Fitting a nanobody to ClgR

The site on the transcriptional regulator ClgR poses a mixed chemical problem. Its helices set exposed leucines among arginines and acidic residues, so a binder must cover greasy patches while accommodating both kinds of charge.

The target sequence is: MVLVRQEIGDVLRDFRLQKGRTLRQVASKASVALGYLSEVERGQKEASSEILASVAEALDTPISVIMHEVGDRIAVLEGLSTPSVPDSLPDDLVAEFDADMMVR

The starting nanobody is: QVQLQESGGGLVQAGSSLRLACAATGSINSKDEIGWYRQAPGKQRGMVAIILSGDRKFYADSVKGRFTISRDNAKNTVYLQMNSLKPEDTATYYCHADGGTSEGELDEDFDYWGQGTQVTVSS

Backbone model:
């Protein structure tokens, strides 16, 4: 799924950069091709479960932490995360900001 | 091929500012990851600041609020503005580029390092 692929890639890249690692360092430690990891981070390829696990290990980060962050970002994009102020948002996830009720 | 040349290093007093420049020969793709790493004697090379396409920026915790990375694509140059310098910032500063492609075509040589510029901060 293109949306999920992009969010996974962004999260992996953000965690890598927060750890101060180059793409080459992580790719080498995870035993993945440099170009493949680049494409994964840029949302151009789907990472397999095995690749996700190897990259997570190379980042010293539990896969559950990575997937939780992915889920949180996707929830915001889907409008499932309600701002704490205001609590008057309609239960229609995409129609809150206008009269556009055709988004379902 | 991309070649990177750092400049702007020197000896300064604590509290001073310096601006490092990393000039690239060849084109740096707007999707490339470019930034600064530093290495003090006896230490591992560590990230200082990284700039991505769309001007997303990452900083090591030790430099947040003091260092600013920026890019001038017309000059093919990345800058590191270093304010409120501390003796702990003393290191060789290296420019690094990761020139991956948007189409997934990659070779093993797109990871490039400069020669380094020395920054020494005295008390």

Structures and outcomes here are all computed, so every verdict on binding is a prediction from a modelled interface. Numbering runs sequentially along each chain, with no antibody scheme. Substitutions are always in the binder, and each candidate is compared with the working design, the best so far.

1. Framework-adjacent F58 in CDR2 rests against the target's D14 and L17, while D109 in CDR3 grazes its R24. Would F to S at position 58, with D to E at position 109, make predicted binding worse or better? Worse. The binder shifts, S58 only brushes L17, and E109 finds no lasting partner. Losing the ring is a plausible cause, though the substitutions are not separated.

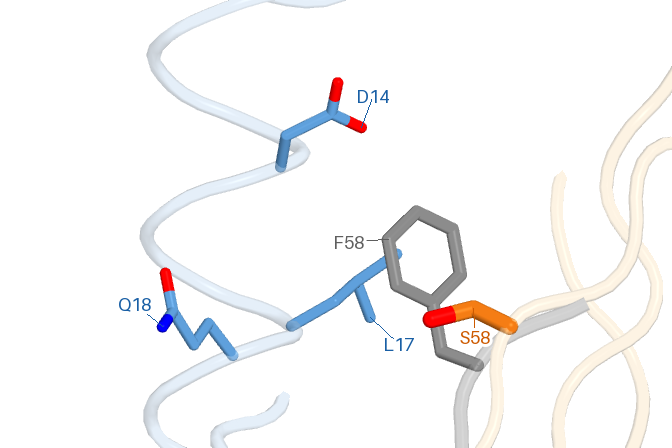
F to S at position 58 near target D14, L17 and Q18, with the old side chain gray, the new orange and target residues blue. Dashes in these pictures mark polar contacts in a single prediction; only those that persist from model to model count as bonds in the text.

2. L52 in CDR2 lies against the target's R13 and L17. Does L to H at position 52 compromise predicted binding? No, it roughly matches the working design, which stays. Histidine covers the same residues, so leucine seems replaceable here.

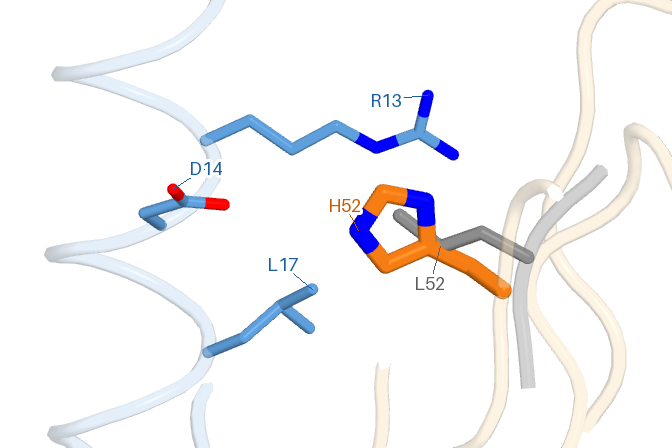
L to H at position 52, near target R13, D14 and L17.

3. F58 covers target D14 and L17, and S102 in CDR3 skims target Q44. Can F to L at position 58, with S to G at position 102, out-bind the working design in the model? No, it falls far short. No reliable binding arrangement emerges, so contacts cannot explain the result. Ring loss or a looser loop could contribute.

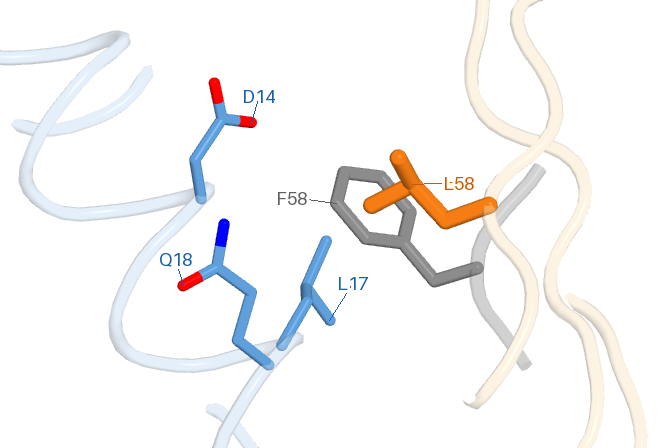
F to L at position 58, near target D14, L17 and Q18.

4. In CDR3, E108 brushes the target's R24 and L34, and D111 forms a salt bridge with R24. Should we expect E to K at position 108, with D to N at position 111, to leave binding intact or change it? Change it, for the worse. The bridge disappears, and K108 only grazes L34. Together the substitutions make the loop more positive, which probably suits the arginine poorly.

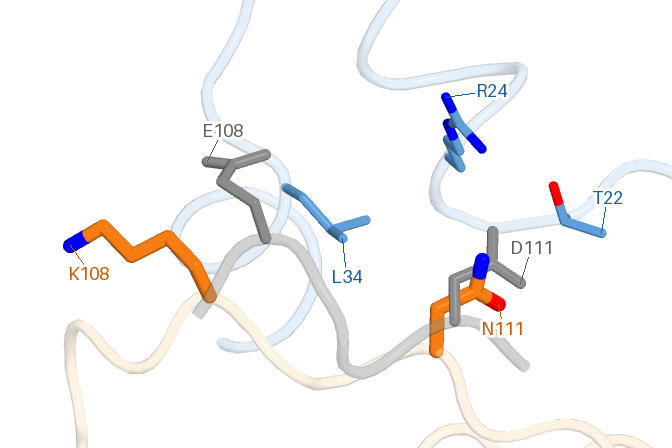
E to K at position 108 and D to N at position 111, near target T22, R24 and L34.

5. R56 in CDR2 makes a salt bridge with the target's D14. Would R to I at position 56 be a step backward? Yes, predicted binding worsens sharply, and the model cannot place the binder with confidence. Isoleucine cannot pair with a carboxylate, which suggests that this bridge anchors the complex.

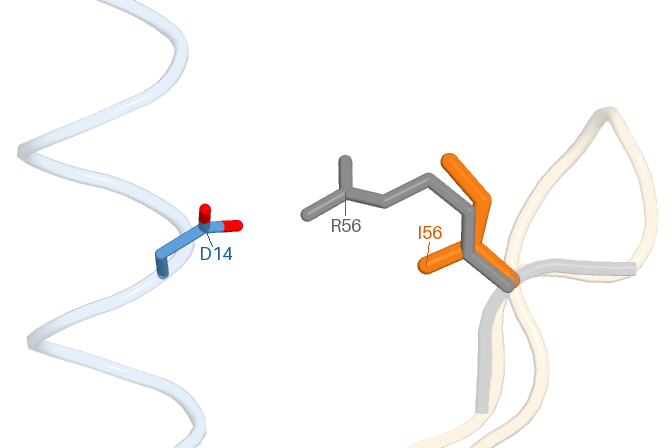
R to I at position 56, overlaid on the earlier pose, near target D14.

6. F110 in CDR3 sits against the target's L34. Does F to E at position 110 improve predicted binding, or is it a liability? Neither; it is about neutral and is not kept. The binder resettles with glutamate lightly touching target R24 and L34, so the ring appears dispensable.

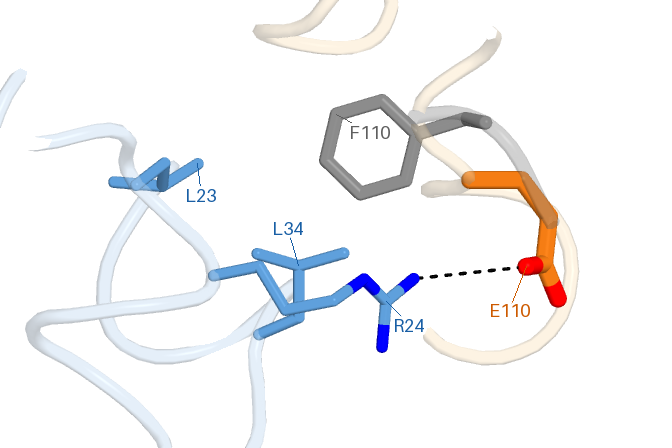
F to E at position 110, near target L23, R24 and L34.

7. L106 in CDR3 leans on the target's G35. Would L to N at position 106 make modelled binding worse or better? Better, and this becomes the working design. N106 has no persistent contact, but neighbouring D107 now touches target L34 and hydrogen-bonds through its backbone to target R24. The benefit probably comes from how the loop settles.

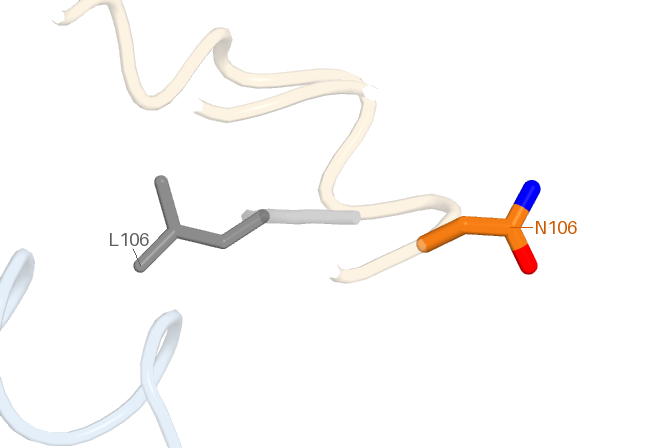
L to N at position 106, with the old binder overlaid on the new pose.

8. Binder D111 pairs with the target's R24. Does D to Y at position 111 compromise predicted binding? No, it about matches the working design, which stays. Tyrosine lies against target R24 and L34 and hydrogen-bonds to the R24 backbone. Binder T101 and S102 gain hydrogen bonds while G100 and D107 lose theirs, so the exchanges may cancel.

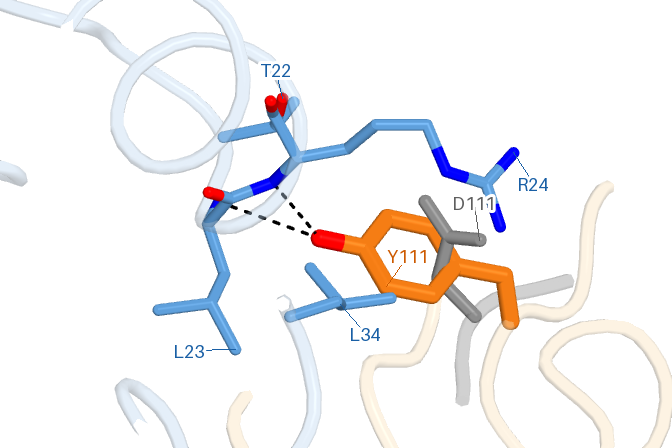
D to Y at position 111, near target T22, L23, R24 and L34.

9. The backbone of G100 in CDR3 hydrogen-bonds to the target's R42. Can G to P at position 100 out-bind the working design in the model? No, it ties and is set aside. The bond survives, presumably because it uses the carbonyl, which proline retains.

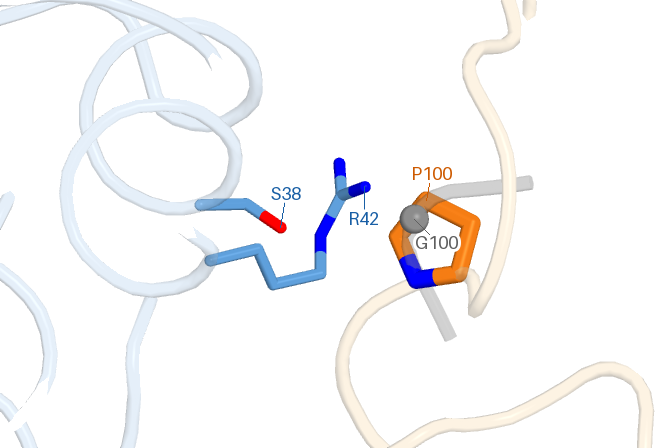
G to P at position 100, near target S38 and R42.

10. Binder F110 now covers the target's L34, G35 and S38. Should we expect F to I at position 110 to leave binding intact or change it? Leave it about intact, so the working design stays. Isoleucine reaches only L34, and binder G100 loses its bond to target R42. The ring's wider coverage apparently adds little.

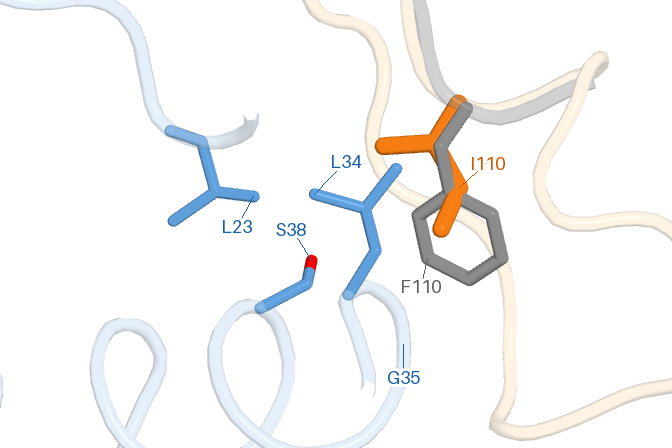
F to I at position 110, near target L23, L34, G35 and S38.

11. Binder L52 touches target R13 and L17, and F110 spans target L34, G35 and S38. Would L to T at position 52, with F to L at position 110, be a step backward? No, a predicted step forward, and both enter the working design. T52 only skims L17, and L110 keeps L34. The binder moves, letting its D32 bond to target S38 and R42, while a backbone bond to target R24 passes from D107 to E108. Smaller side chains may permit this seating, but neither earns the credit alone.

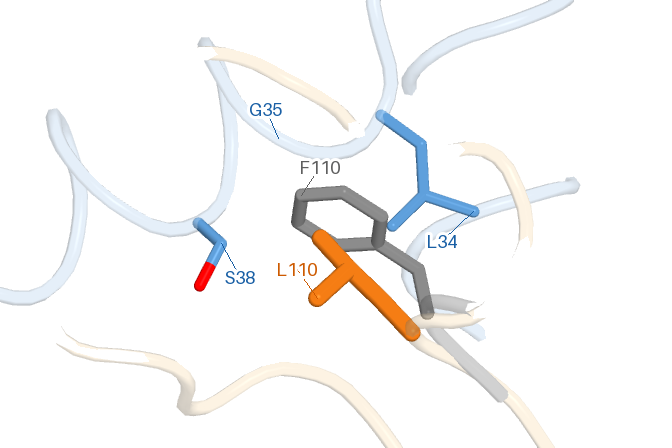
F to L at position 110, with the old binder overlaid on the new pose, near target L34, G35 and S38.

12. Binder F58 contacts target D14, L17 and Q18, while D98 in CDR3 touches target L23 and hydrogen-bonds to its backbone. Does F to Y at position 58, with D to S at position 98, improve predicted binding, or is it a liability? Neither, and the pair is not kept. Y58 adds a hydrogen bond to D14, but S98 nearly lets go of L23. A gain may be offsetting a loss.

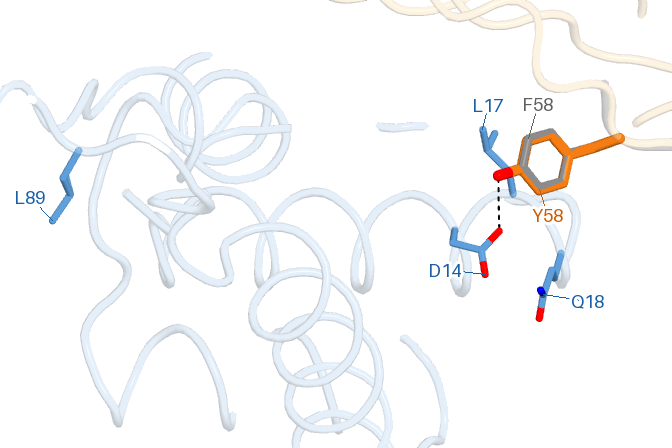
F to Y at position 58, near target D14, L17 and Q18.

13. Binder L110 rests on the target's L34. Would L to W at position 110 make predicted binding worse or better? Worse. Tryptophan also reaches target G35 and S38, but the binder shifts, its F58 leaves target D14, and its E108 loses the bond to target R24. The bulk seems to disturb contacts elsewhere.

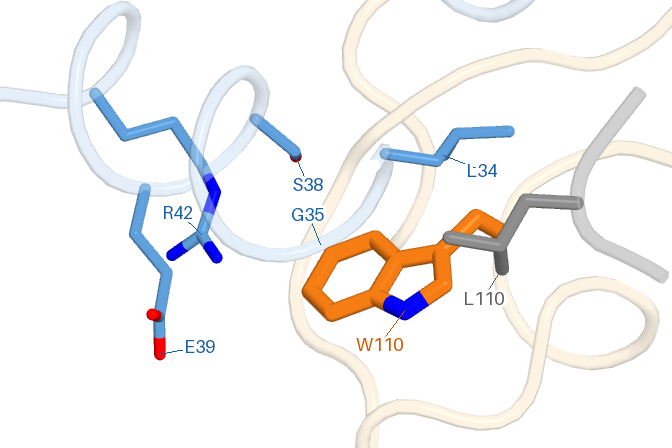
L to W at position 110, near target L34, G35 and S38.

14. Binder N106 has no lasting hold on the target. Does N to S at position 106 compromise predicted binding? No, it matches the working design, which stays. The binder moves, but serine is likewise unengaged, suggesting that either small polar residue serves.

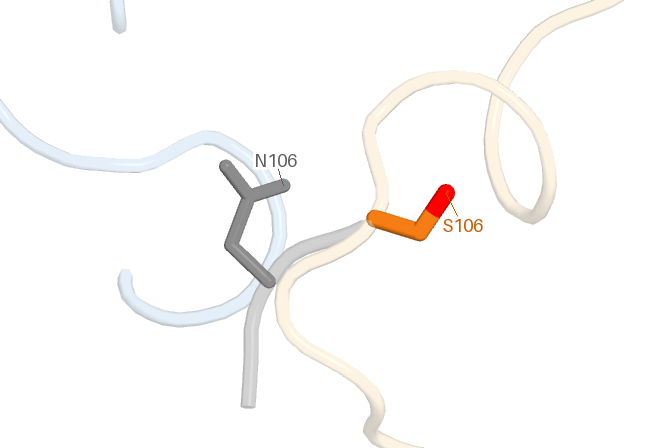
N to S at position 106, with the old binder overlaid on the new pose.

15. Binder N106 is unengaged, and L110 touches target L34. Can N to Y at position 106, with L to F at position 110, out-bind the working design in the model? No, it falls far short. Y106 reaches target G35 and E39, and F110 meets target L23, L34 and S38. Yet binder D32 loses its bond to S38, and F58 slips off target D14. The two rings together may force a poorer seating.

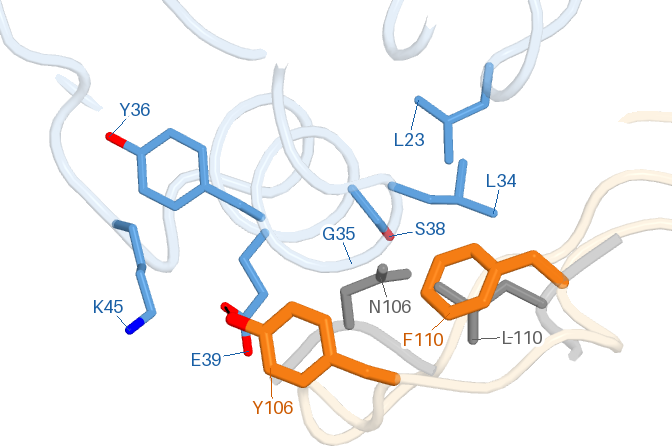
N to Y at position 106 and L to F at position 110, near target L34, G35, S38 and E39.

16. E33 in CDR1 forms a salt bridge with target R16 and touches L17, close to the like-charged E41. Should we expect E to D at position 33 to leave binding intact or change it? Leave it about intact, so E33 stays. Aspartate pairs with target R13, R16 and R42, but binder D32 loses its hold on S38 and R42. The bridges seem largely redistributed.

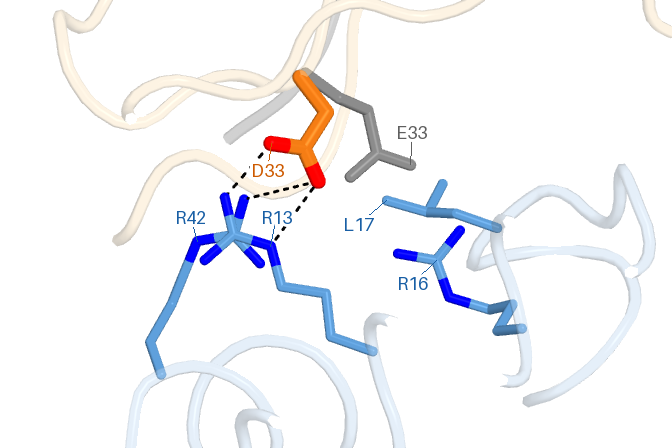
E to D at position 33, near target R13, R16, L17 and R42.

17. D32 in CDR1 hydrogen-bonds to target S38 and forms a salt bridge with R42. Would D to F at position 32 be a step backward? Yes, predicted binding worsens. The ring finds no stable partner, and binder D98 comes away from target L23 as the complex rearranges. This polar patch probably needs the carboxylate.

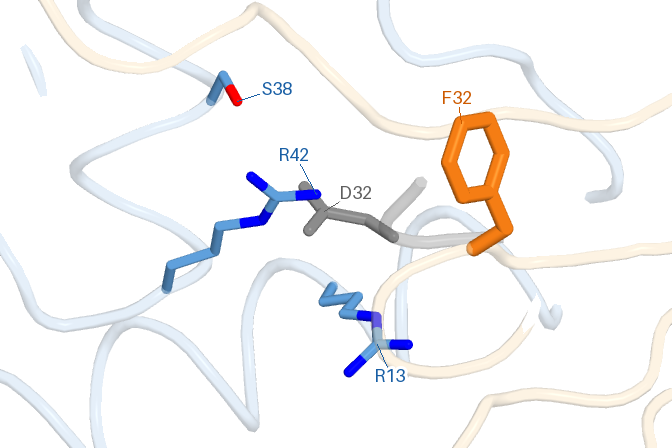
D to F at position 32, near target R13, S38 and R42.

18. T101 in CDR3 just brushes the target's R42. Does T to S at position 101 improve predicted binding, or is it a liability? Neither, and T101 stays. Serine makes the same faint contact, so the methyl group likely contributes little.

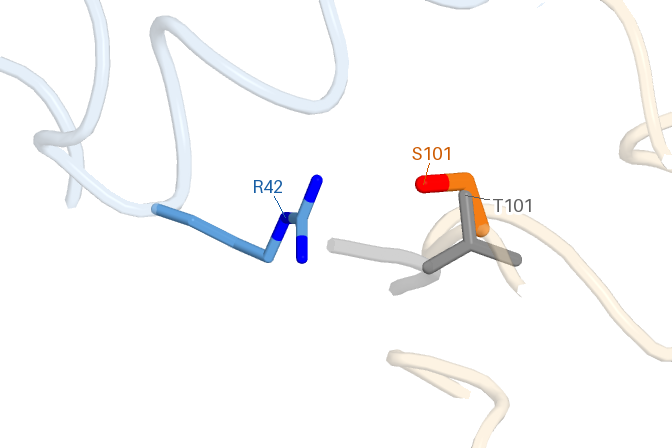
T to S at position 101, near target R42.

19. Binder F58 lies across the target's D14, L17 and Q18. Would F to Y at position 58, on its own, make predicted binding worse or better? Better, and it is carried forward. The ring keeps its contacts while the hydroxyl bonds to D14. As the binder adjusts, its E108 gains a salt bridge with target R24. This suggests that losing D98 masked the benefit in candidate 12.

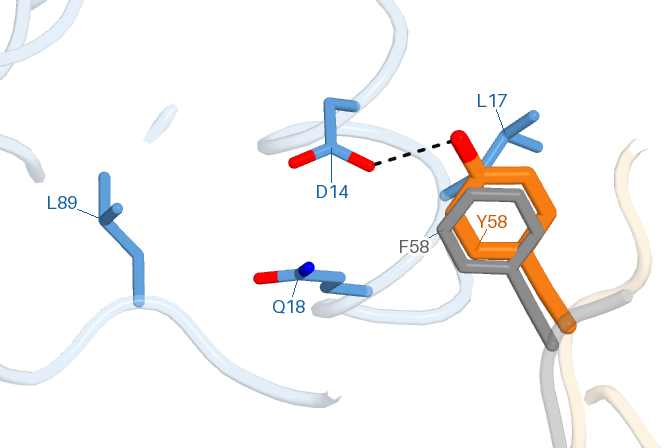
F to Y at position 58, near target D14, L17 and Q18.

Candidate 19 is the best design overall, with a confidently modelled interface and far better predicted binding than the start. It carries T52, Y58, N106 and L110.

Its sequence is: QVQLQESGGGLVQAGSSLRLACAATGSINSKDEIGWYRQAPGKQRGMVAIITSGDRKYYADSVKGRFTISRDNAKNTVYLQMNSLKPEDTATYYCHADGGTSEGENDEDLDYWGQGTQVTVSS

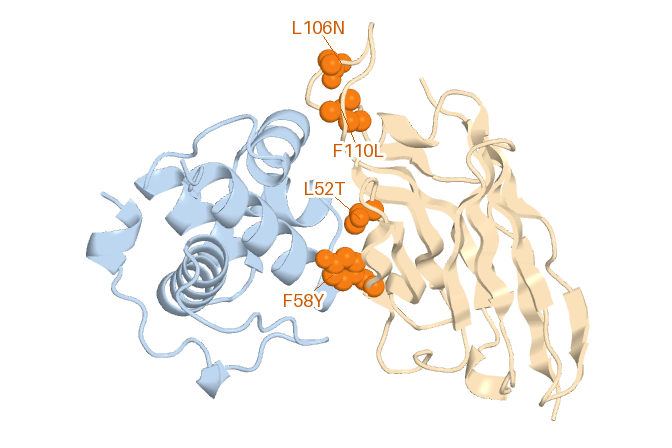
The final complex, with the target pale blue, the binder pale orange and the changed side chains as orange spheres.

The predictions favor a binder that grips the target's D14 with arginine at position 56 and tyrosine at 58, whose ring also covers L17 and Q18. They favor acids facing the target's arginines: D32 for R42, E33 for R16, and E108 and D111 for R24, although tyrosine can stand in at 111. Binder D98 appears worth keeping for its bond to the target's L23 backbone.

Around the target's L34 and G35, the models favor a small polar residue at 106 and a modest side chain such as leucine at 110, the latter adopted together with threonine at 52. They argue against hydrophobic replacements for R56 or D32, against making the loop near R24 more positive, and against adding large rings beside L34, where extra local contact comes with losses elsewhere.